Nanobody swaps against a Bacteroidota antibiotic biosynthesis monooxygenase

Target monooxygenase: MIVRLVKLRFRESEIPSFLNNFEKVKSDIRAFKGCLYLELLKDAEDPSIFFTHSHWESDEALQGYRNSDLFKGIWANTKPKFSGKPEAWSTNSLDKQV

Starting nanobody: QVQLQESGGGLVQPGGSLRLSCAASGFTLSDYFTYWVRQAPEKGLEWVSTITPGDGLRYYADSVKGRFTVSRDNAKNTLYLQMNSLKPEDAAQYYCAKDGDDYFSLRLDYRGQGTQVTVSS

Computed backbone of the complex, before any changes:
Amino acid sequence: MIVRLVKLRFRESEIPSFLNNFEKVKSDIRAFKGCLYLELLKDAEDPSIFFTHSHWESDEALQGYRNSDLFKGIWANTKPKFSGKPEAWSTNSLDKQV
Amino acid sequence: QVQLQESGGGLVQPGGSLRLSCAASGFTLSDYFTYWVRQAPEKGLEWVSTITPGDGLRYYADSVKGRFTVSRDNAKNTLYLQMNSLKPEDAAQYYCAKDGDDYFSLRLDYRGQGTQVTVSS
Repeated sequence: MIVRLVKLRFRESEIPSFLNNFEKVKSDIRAFKGCLYLELLKDAEDPSIFFTHSHWESDEALQGYRNSDLFKGIWANTKPKFSGKPEAWSTNSLDKQV
Repeated sequence: QVQLQESGGGLVQPGGSLRLSCAASGFTLSDYFTYWVRQAPEKGLEWVSTITPGDGLRYYADSVKGRFTVSRDNAKNTLYLQMNSLKPEDAAQYYCAKDGDDYFSLRLDYRGQGTQVTVSS
């Protein structure tokens, strides 16, 4: 299982349109083959910073999404709204306390 | 060398139309995500439109949807923006931009000086 984190920074004027687009596409992402979890996070202090937090069955499942027409359309709409370079981490859960 | 050259701007009345052109050289337009962005005085860049590599799928900002149409002529290696029903809020310097070579590149490589669109009665 891959725990994927993507940090996004937006121009302030583009934040409402980003959130509106996420509302339109979130179910399609969550339903994508191999997606186990999806969450949109907002930074507690900087209103321009957001994170997508997702879980994927494998790296192959994640790459299948990232190479899909679904992702291509989401990225075409989202990437031009950034004010800074996005950062991404693919991690493995090492220790989880519930 | 990667070069992008915007043209077709000008003065138009509200409700008028303009067609912007972006001539590309040093790369093949259809291999990259390409964009139209605009900047009004004392404002940040605003995304206007995207056309995708290969299949040429088209995406628009909500503020221009239904009024603007992006297109690509692969034989001329030229990107277009047809702007109809122009509003005063559309007045800006317009740039075409090329994406970087990877999915995480934020650099919108616009190589031209842009073209000015002015909307006034």

The site centres on a helical stretch of the target carrying K72, W75, A76, K79 and P80, and the following loop, F82 to P86. It mixes positive charges with nonpolar surface. The nanobody's CDR1 and CDR2 meet the helical stretch, CDR3 reaches target K79 and the loop, and the framework extends to target R11 and E14.

Numbering is sequential along each chain, not by an antibody scheme, and residues below are the nanobody's unless marked as the target's. All structures, and all gains, losses and ties, are computed estimates rather than measurements.

1. The T50R/F104M/S105R variant is predicted to bind far worse than the starting design, our first baseline. In that design, CDR2's T50 rests against target A76 and hydrogen-bonds to its backbone, while CDR3's F104 and S105 meet target R66 and K79. The variant cannot be placed reliably. Two extra arginines may suit this lysine-rich surface poorly.

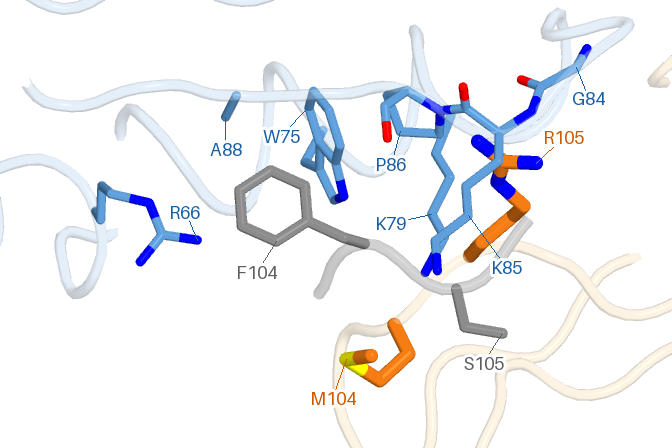
F104M/S105R overlaid on the earlier pose, with old side chains gray, new ones orange, and target R66, W75, K79, G84, K85, P86 and A88 blue. These views use one predicted model apiece and draw its polar contacts as dashes; only those that persist from model to model count as bonds in the text.

2. Predicted binding by the F104Q/S105D/L108I variant resembles that of the baseline, which stays. In CDR3, Q104 only grazes target R66, and position 105 loses its backbone hydrogen bond to target K79. New packing, of I108 on target P80 and R107 on target G84, may compensate.

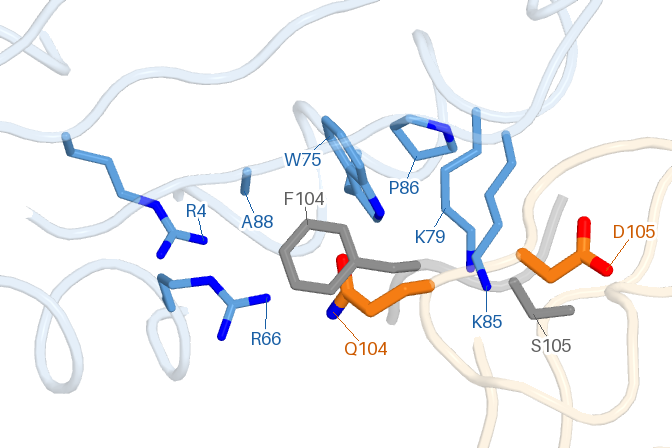
F104Q/S105D near target R66, K79, K85 and P86.

3. The modelled interaction of the T34M/D101Y/R107W variant gains strength over the baseline. R107 had no steady contact, whereas W107 lies against target P80 and hydrogen-bonds to its backbone. Aromatic rings pair well with proline, and neither 34 in CDR1 nor 101 in CDR3 makes a steady contact before or after, so tryptophan is the likeliest contributor, though it is not tested alone. All three swaps carry forward.

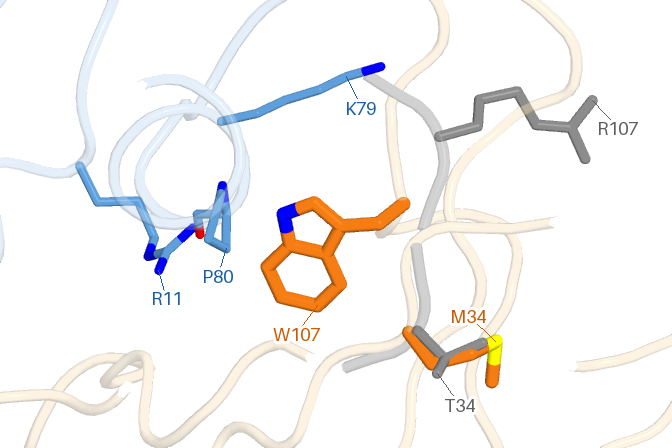
T34M/R107W with target R11, K79 and P80.

4. Under D102N/Y103T/L108I, predicted binding is far worse, and no dependable pose emerges. D102 and L108 only brush the target, but Y103 nestles against target R66, F71 and W75. Threonine is probably too small to cover that partly aromatic patch.

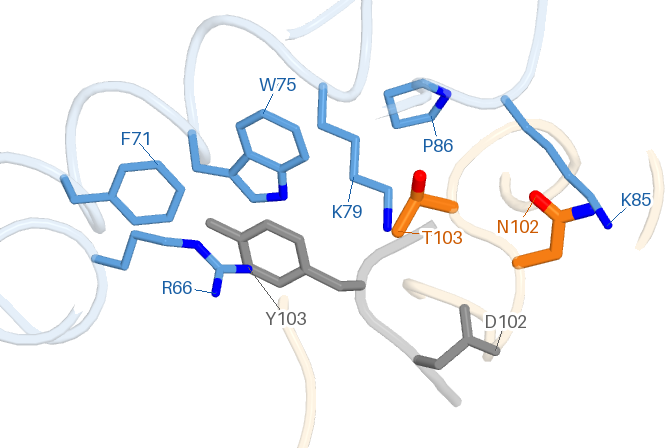
D102N/Y103T overlaid on the earlier pose, near target R66, F71, W75 and K79.

5. The F33W/W107R variant is expected to bind far worse, and its placement is uncertain. It gives up the tryptophan on target P80 and enlarges the CDR1 ring lying on target K72 and A76. The starting design docks with R107, so crowding at 33 may add to the loss.

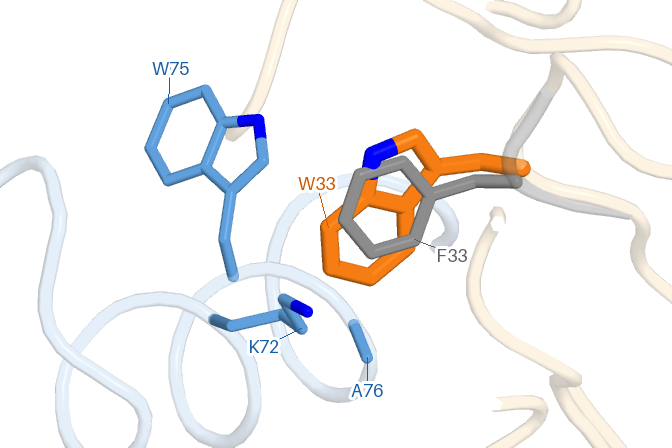
F33W overlaid on the earlier pose, near target K72, W75 and A76.

6. Computed binding by the F104N/L106F/W107S variant trails that of the baseline. N104 loses the packing F104 now makes on target P86 and A88, and S107 meets target K79 instead of P80. Where L106 touched target G84 and K85, F106 covers target F82 to G84, apparently too little to offset two lost rings.

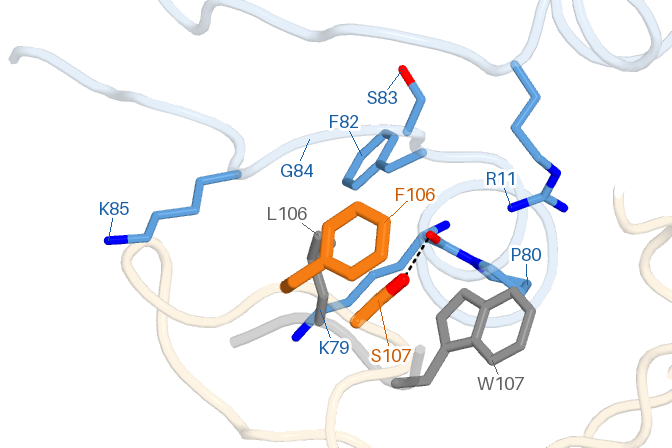
L106F/W107S near target K79, P80 and F82 to K85.

7. The predicted interaction of the F104H/L106F/W107G variant loses strength against the baseline. H104 hydrogen-bonds to target R66, and F106 settles on target W75 and P86. Glycine leaves no side chain at 107 to cover target P80, and L108, which takes up that contact, seems an incomplete substitute.

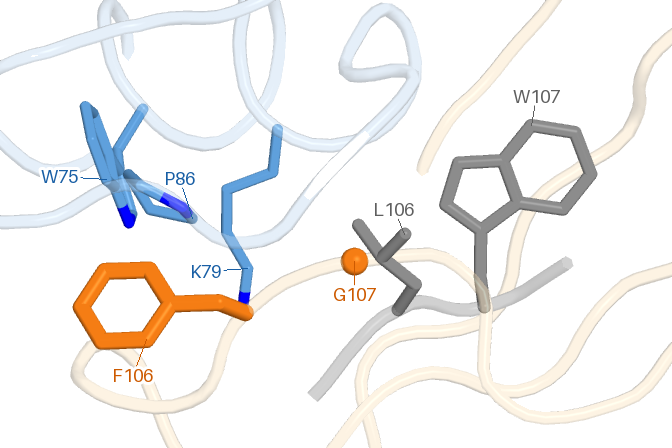
L106F/W107G near target W75, K79 and P86, with the old binder overlaid on the new pose.

8. Under Y35F/Y59N/W107Y, modelled binding is far worse, with no trustworthy pose. In the baseline, Y35 and W107 both press on target P80, while CDR2's Y59 covers target G73 and A76. Such small helix residues leave room for a flat ring, and altering three aromatic contacts together probably spoils the fit.

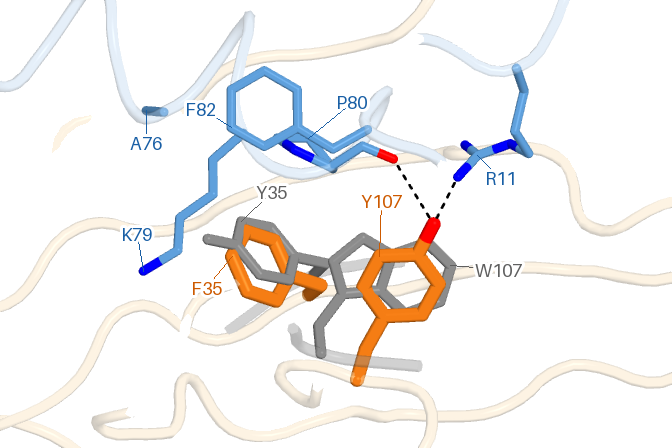
Y35F/W107Y near target A76, K79 and P80.

9. The F104N/W107Y variant is predicted to bind worse. N104 touches target K85 instead of P86 and A88. Y107 lies on target S83 and G84, without tryptophan's packing or hydrogen bond at target P80. This suggests that not just any ring will do at 107, although F104N may share the cost.

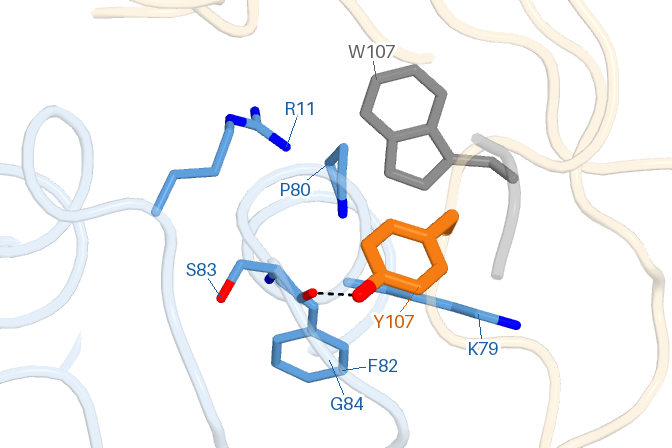
W107Y near target P80, S83 and G84.

10. Expected binding by the Y103G/F104W variant falls far behind the baseline. G103 keeps the backbone hydrogen bond to target K79 but loses the ring's contacts with target R66, F71 and W75, while W104 retains only target P86. Framework L45 and W47 and CDR2's T52 also shed contacts, suggesting that the disturbance spreads beyond CDR3.

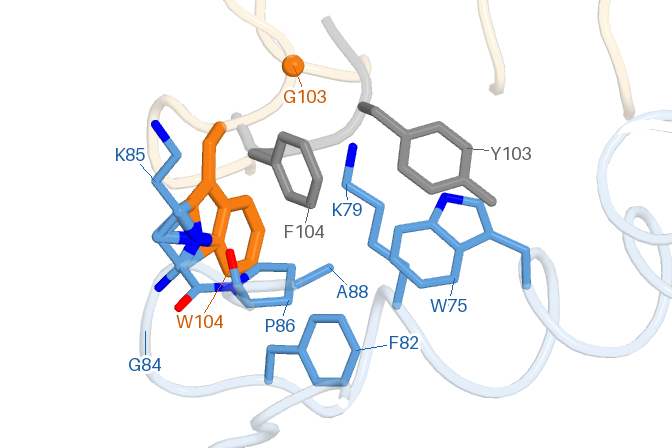
Y103G/F104W near target W75, K79, P86 and A88.

11. The computed interaction of the Y35F/D99E/L108I variant is weaker than the baseline's. F35 still meets target P80 and adds target K79, while I108 has no steady contact. E99 keeps the salt bridge to target K79 but loses D99's packing there. The longer acid may fit less snugly, though these small differences do not clearly explain the loss.

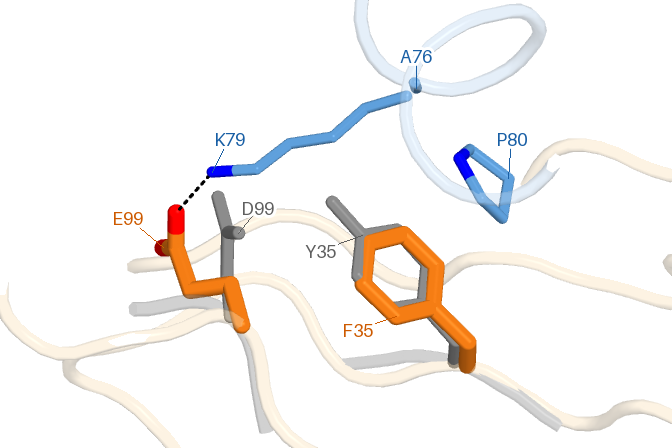
Y35F/D99E near target A76, K79 and P80.

12. Under T50L/D99Q/F104M, predicted binding is far worse, and the variant has no reliable placement. Leucine lacks the hydroxyl that T50 can offer the backbone of target A76, and neutral glutamine cannot reproduce D99's salt bridge to target K79. Either could matter, as could removing the ring from target P86 and A88.

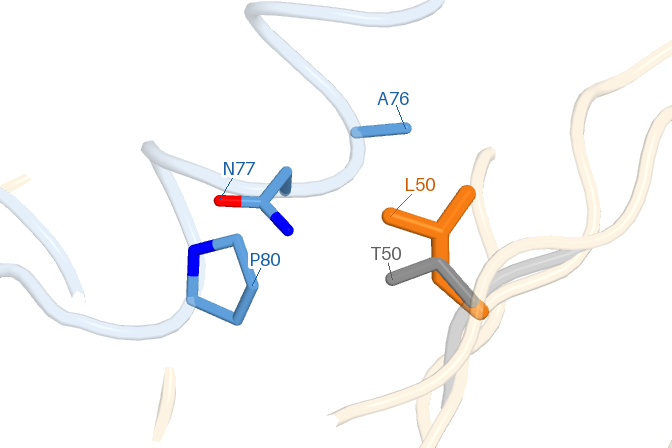
T50L overlaid on the earlier pose, near target A76, N77 and P80.

13. The Y103D/S105E/W107L variant binds worse in the prediction. L107 still touches target P80, but without the hydrogen bond. D103 and E105 make no steady contact, forfeiting the tyrosine's packing and both backbone bonds to target K79. Negative charge alone appears insufficient, even beside lysines.

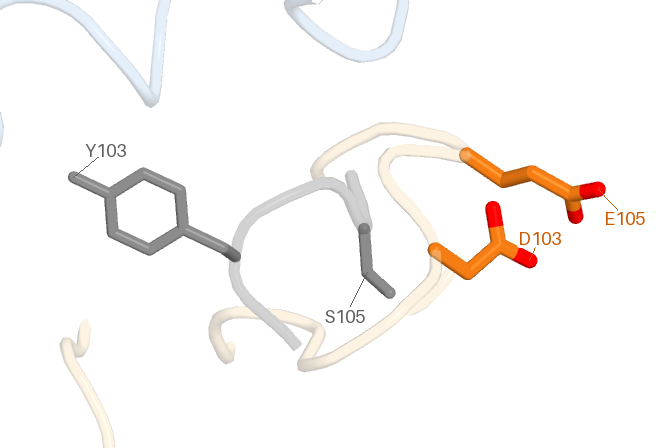
Y103D/S105E with the old binder overlaid on the new pose and no target residue near enough to draw.

14. Modelled binding by the F104S/W107D/L108I variant lags far behind the baseline, with no convincing pose. L108 only skims target F82, so the likelier cause is replacing the rings on target P86 and P80 with small polar groups that bury little nonpolar surface.

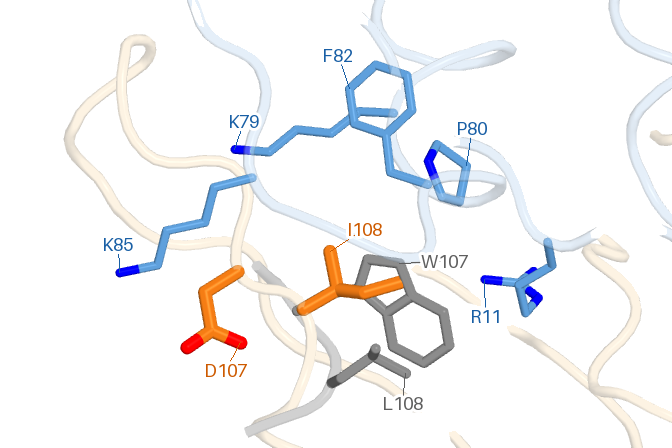
W107D/L108I overlaid on the earlier pose, near target R11, P80 and F82.

15. The predicted interaction of the F104D/S105D/L106F variant is stronger than the baseline's. D104 trades packing on target P86 and A88 for a backbone hydrogen bond to target K85, and Y103 takes over the vacated surface. D105 keeps the backbone bond to target K79, and F106 extends leucine's contacts to target F82 and S83. P53 gains a backbone bond to target K72, while W107 loses its bond to target P80. Broader loop coverage and acids near lysines plausibly help together. All three swaps carry forward.

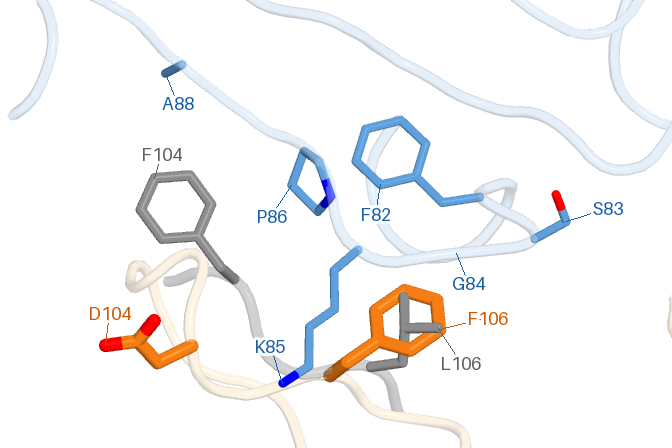
F104D/L106F near target F82 to P86 and A88.

16. Under R58S/L108I, computed binding is better. Position 58 in CDR2 has no steady contact before or after, and I108 loses leucine's faint touch on target S83, so the contacts do not explain the gain. Removing a positive charge might help against this basic site. Both swaps join the baseline.

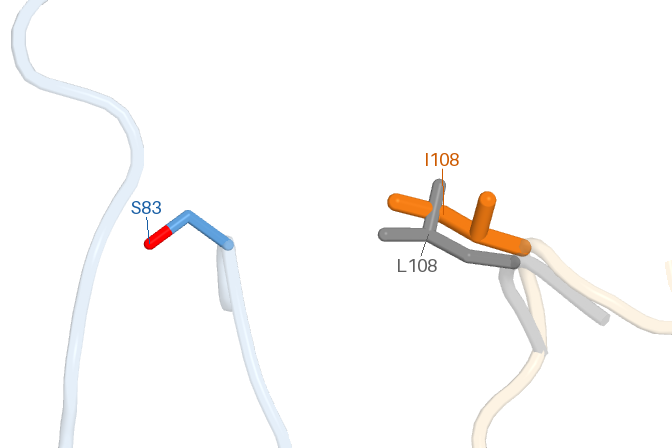
L108I with target S83.

17. The S30I/G100S variant is expected to bind far worse and cannot be docked with confidence. S30 in CDR1 has no steady contact, but G100 makes a backbone hydrogen bond to target K79. Glycine may allow a CDR3 turn or close approach that serine hinders, though an effect of S30I cannot be excluded.

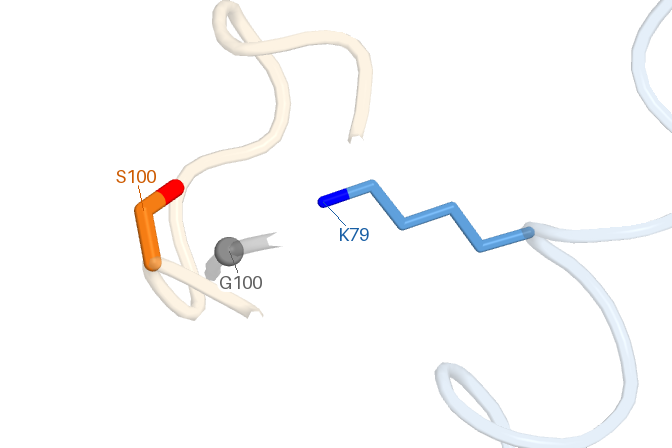
G100S with target K79.

18. Predicted binding by the Y101D/W107G variant falls far short of the baseline. By now Y101 rests on target K72 and makes a backbone hydrogen bond to target W75, and D101 does neither. G107 loses tryptophan's packing on target R11 and P80. F33 and P53 also lose contacts, so the two rings may help seat the neighbouring loops.

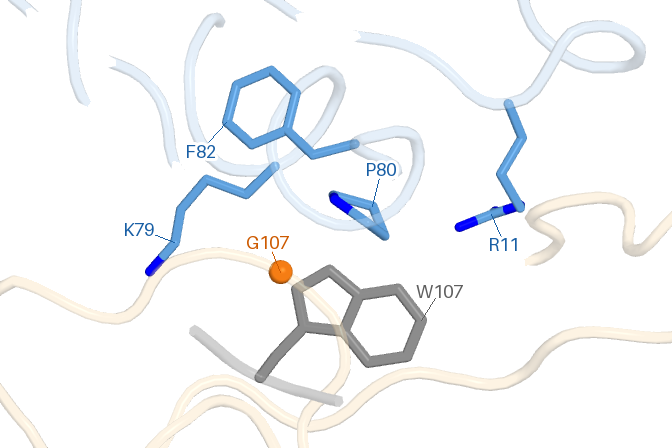
W107G near target R11, K79, P80 and F82.

19. The modelled interaction of the F33L/Y103H/D105G variant is far weaker than the baseline's. L33 loses the ring's hold on target K72, W75 and A76, and H103 leaves target W75, P86 and A88. Like G105, it merely grazes target K85. The nanobody shifts, and a new salt bridge from D62 to target K24 apparently cannot replace the aromatic packing.

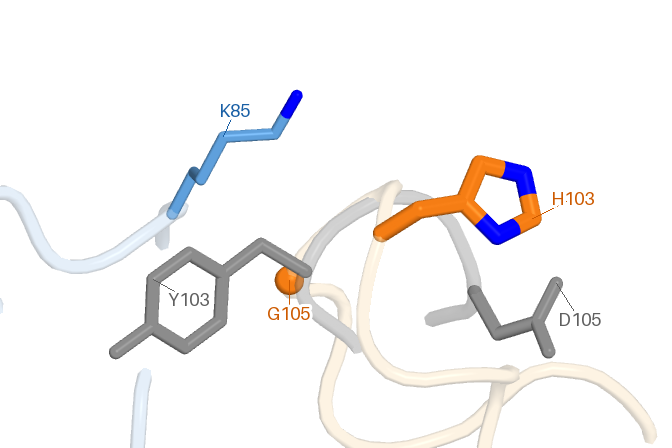
Y103H/D105G near target K85, with the old binder overlaid on the new pose.

The best design comes from trial 16 and carries T34M/R58S/D101Y/F104D/S105D/L106F/R107W/L108I. It is predicted to bind far better than the start, with moderate confidence in the modelled interface.

Final nanobody: QVQLQESGGGLVQPGGSLRLSCAASGFTLSDYFMYWVRQAPEKGLEWVSTITPGDGLSYYADSVKGRFTVSRDNAKNTLYLQMNSLKPEDAAQYYCAKDGYDYDDFWIDYRGQGTQVTVSS

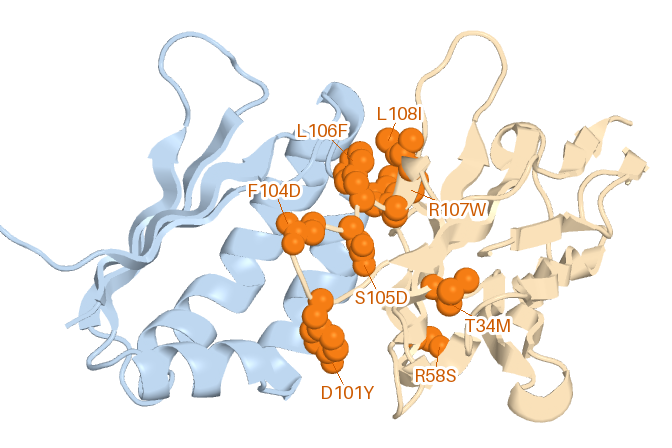
The final complex, with the target pale blue, the nanobody pale orange and side chains changed from the start as orange spheres.

The predictions favor aromatic side chains spread across the site: F33, Y59 and Y101 along target K72 to A76, Y103 across target W75, P86 and A88, and F106 on target F82 to K85. Y35, W47 and W107 gather around target P80, while L45 meets target R11. Among polar residues, they favor a small hydroxyl side chain at 50, and aspartates at 55 and 99 opposite target K72 and K79. Glycine suits 100, and acids suit 104 and 105 when Y103, F106 and W107 are present.

Because swaps always come in groups, these preferences are inferences. The predictions argue most consistently against replacing W107 or Y103, since every variant that does so fares worse. They also discourage changing F33, enlarging 50 or 100, altering D99, and adding charge at the expense of the rings at 101, 103 and 107.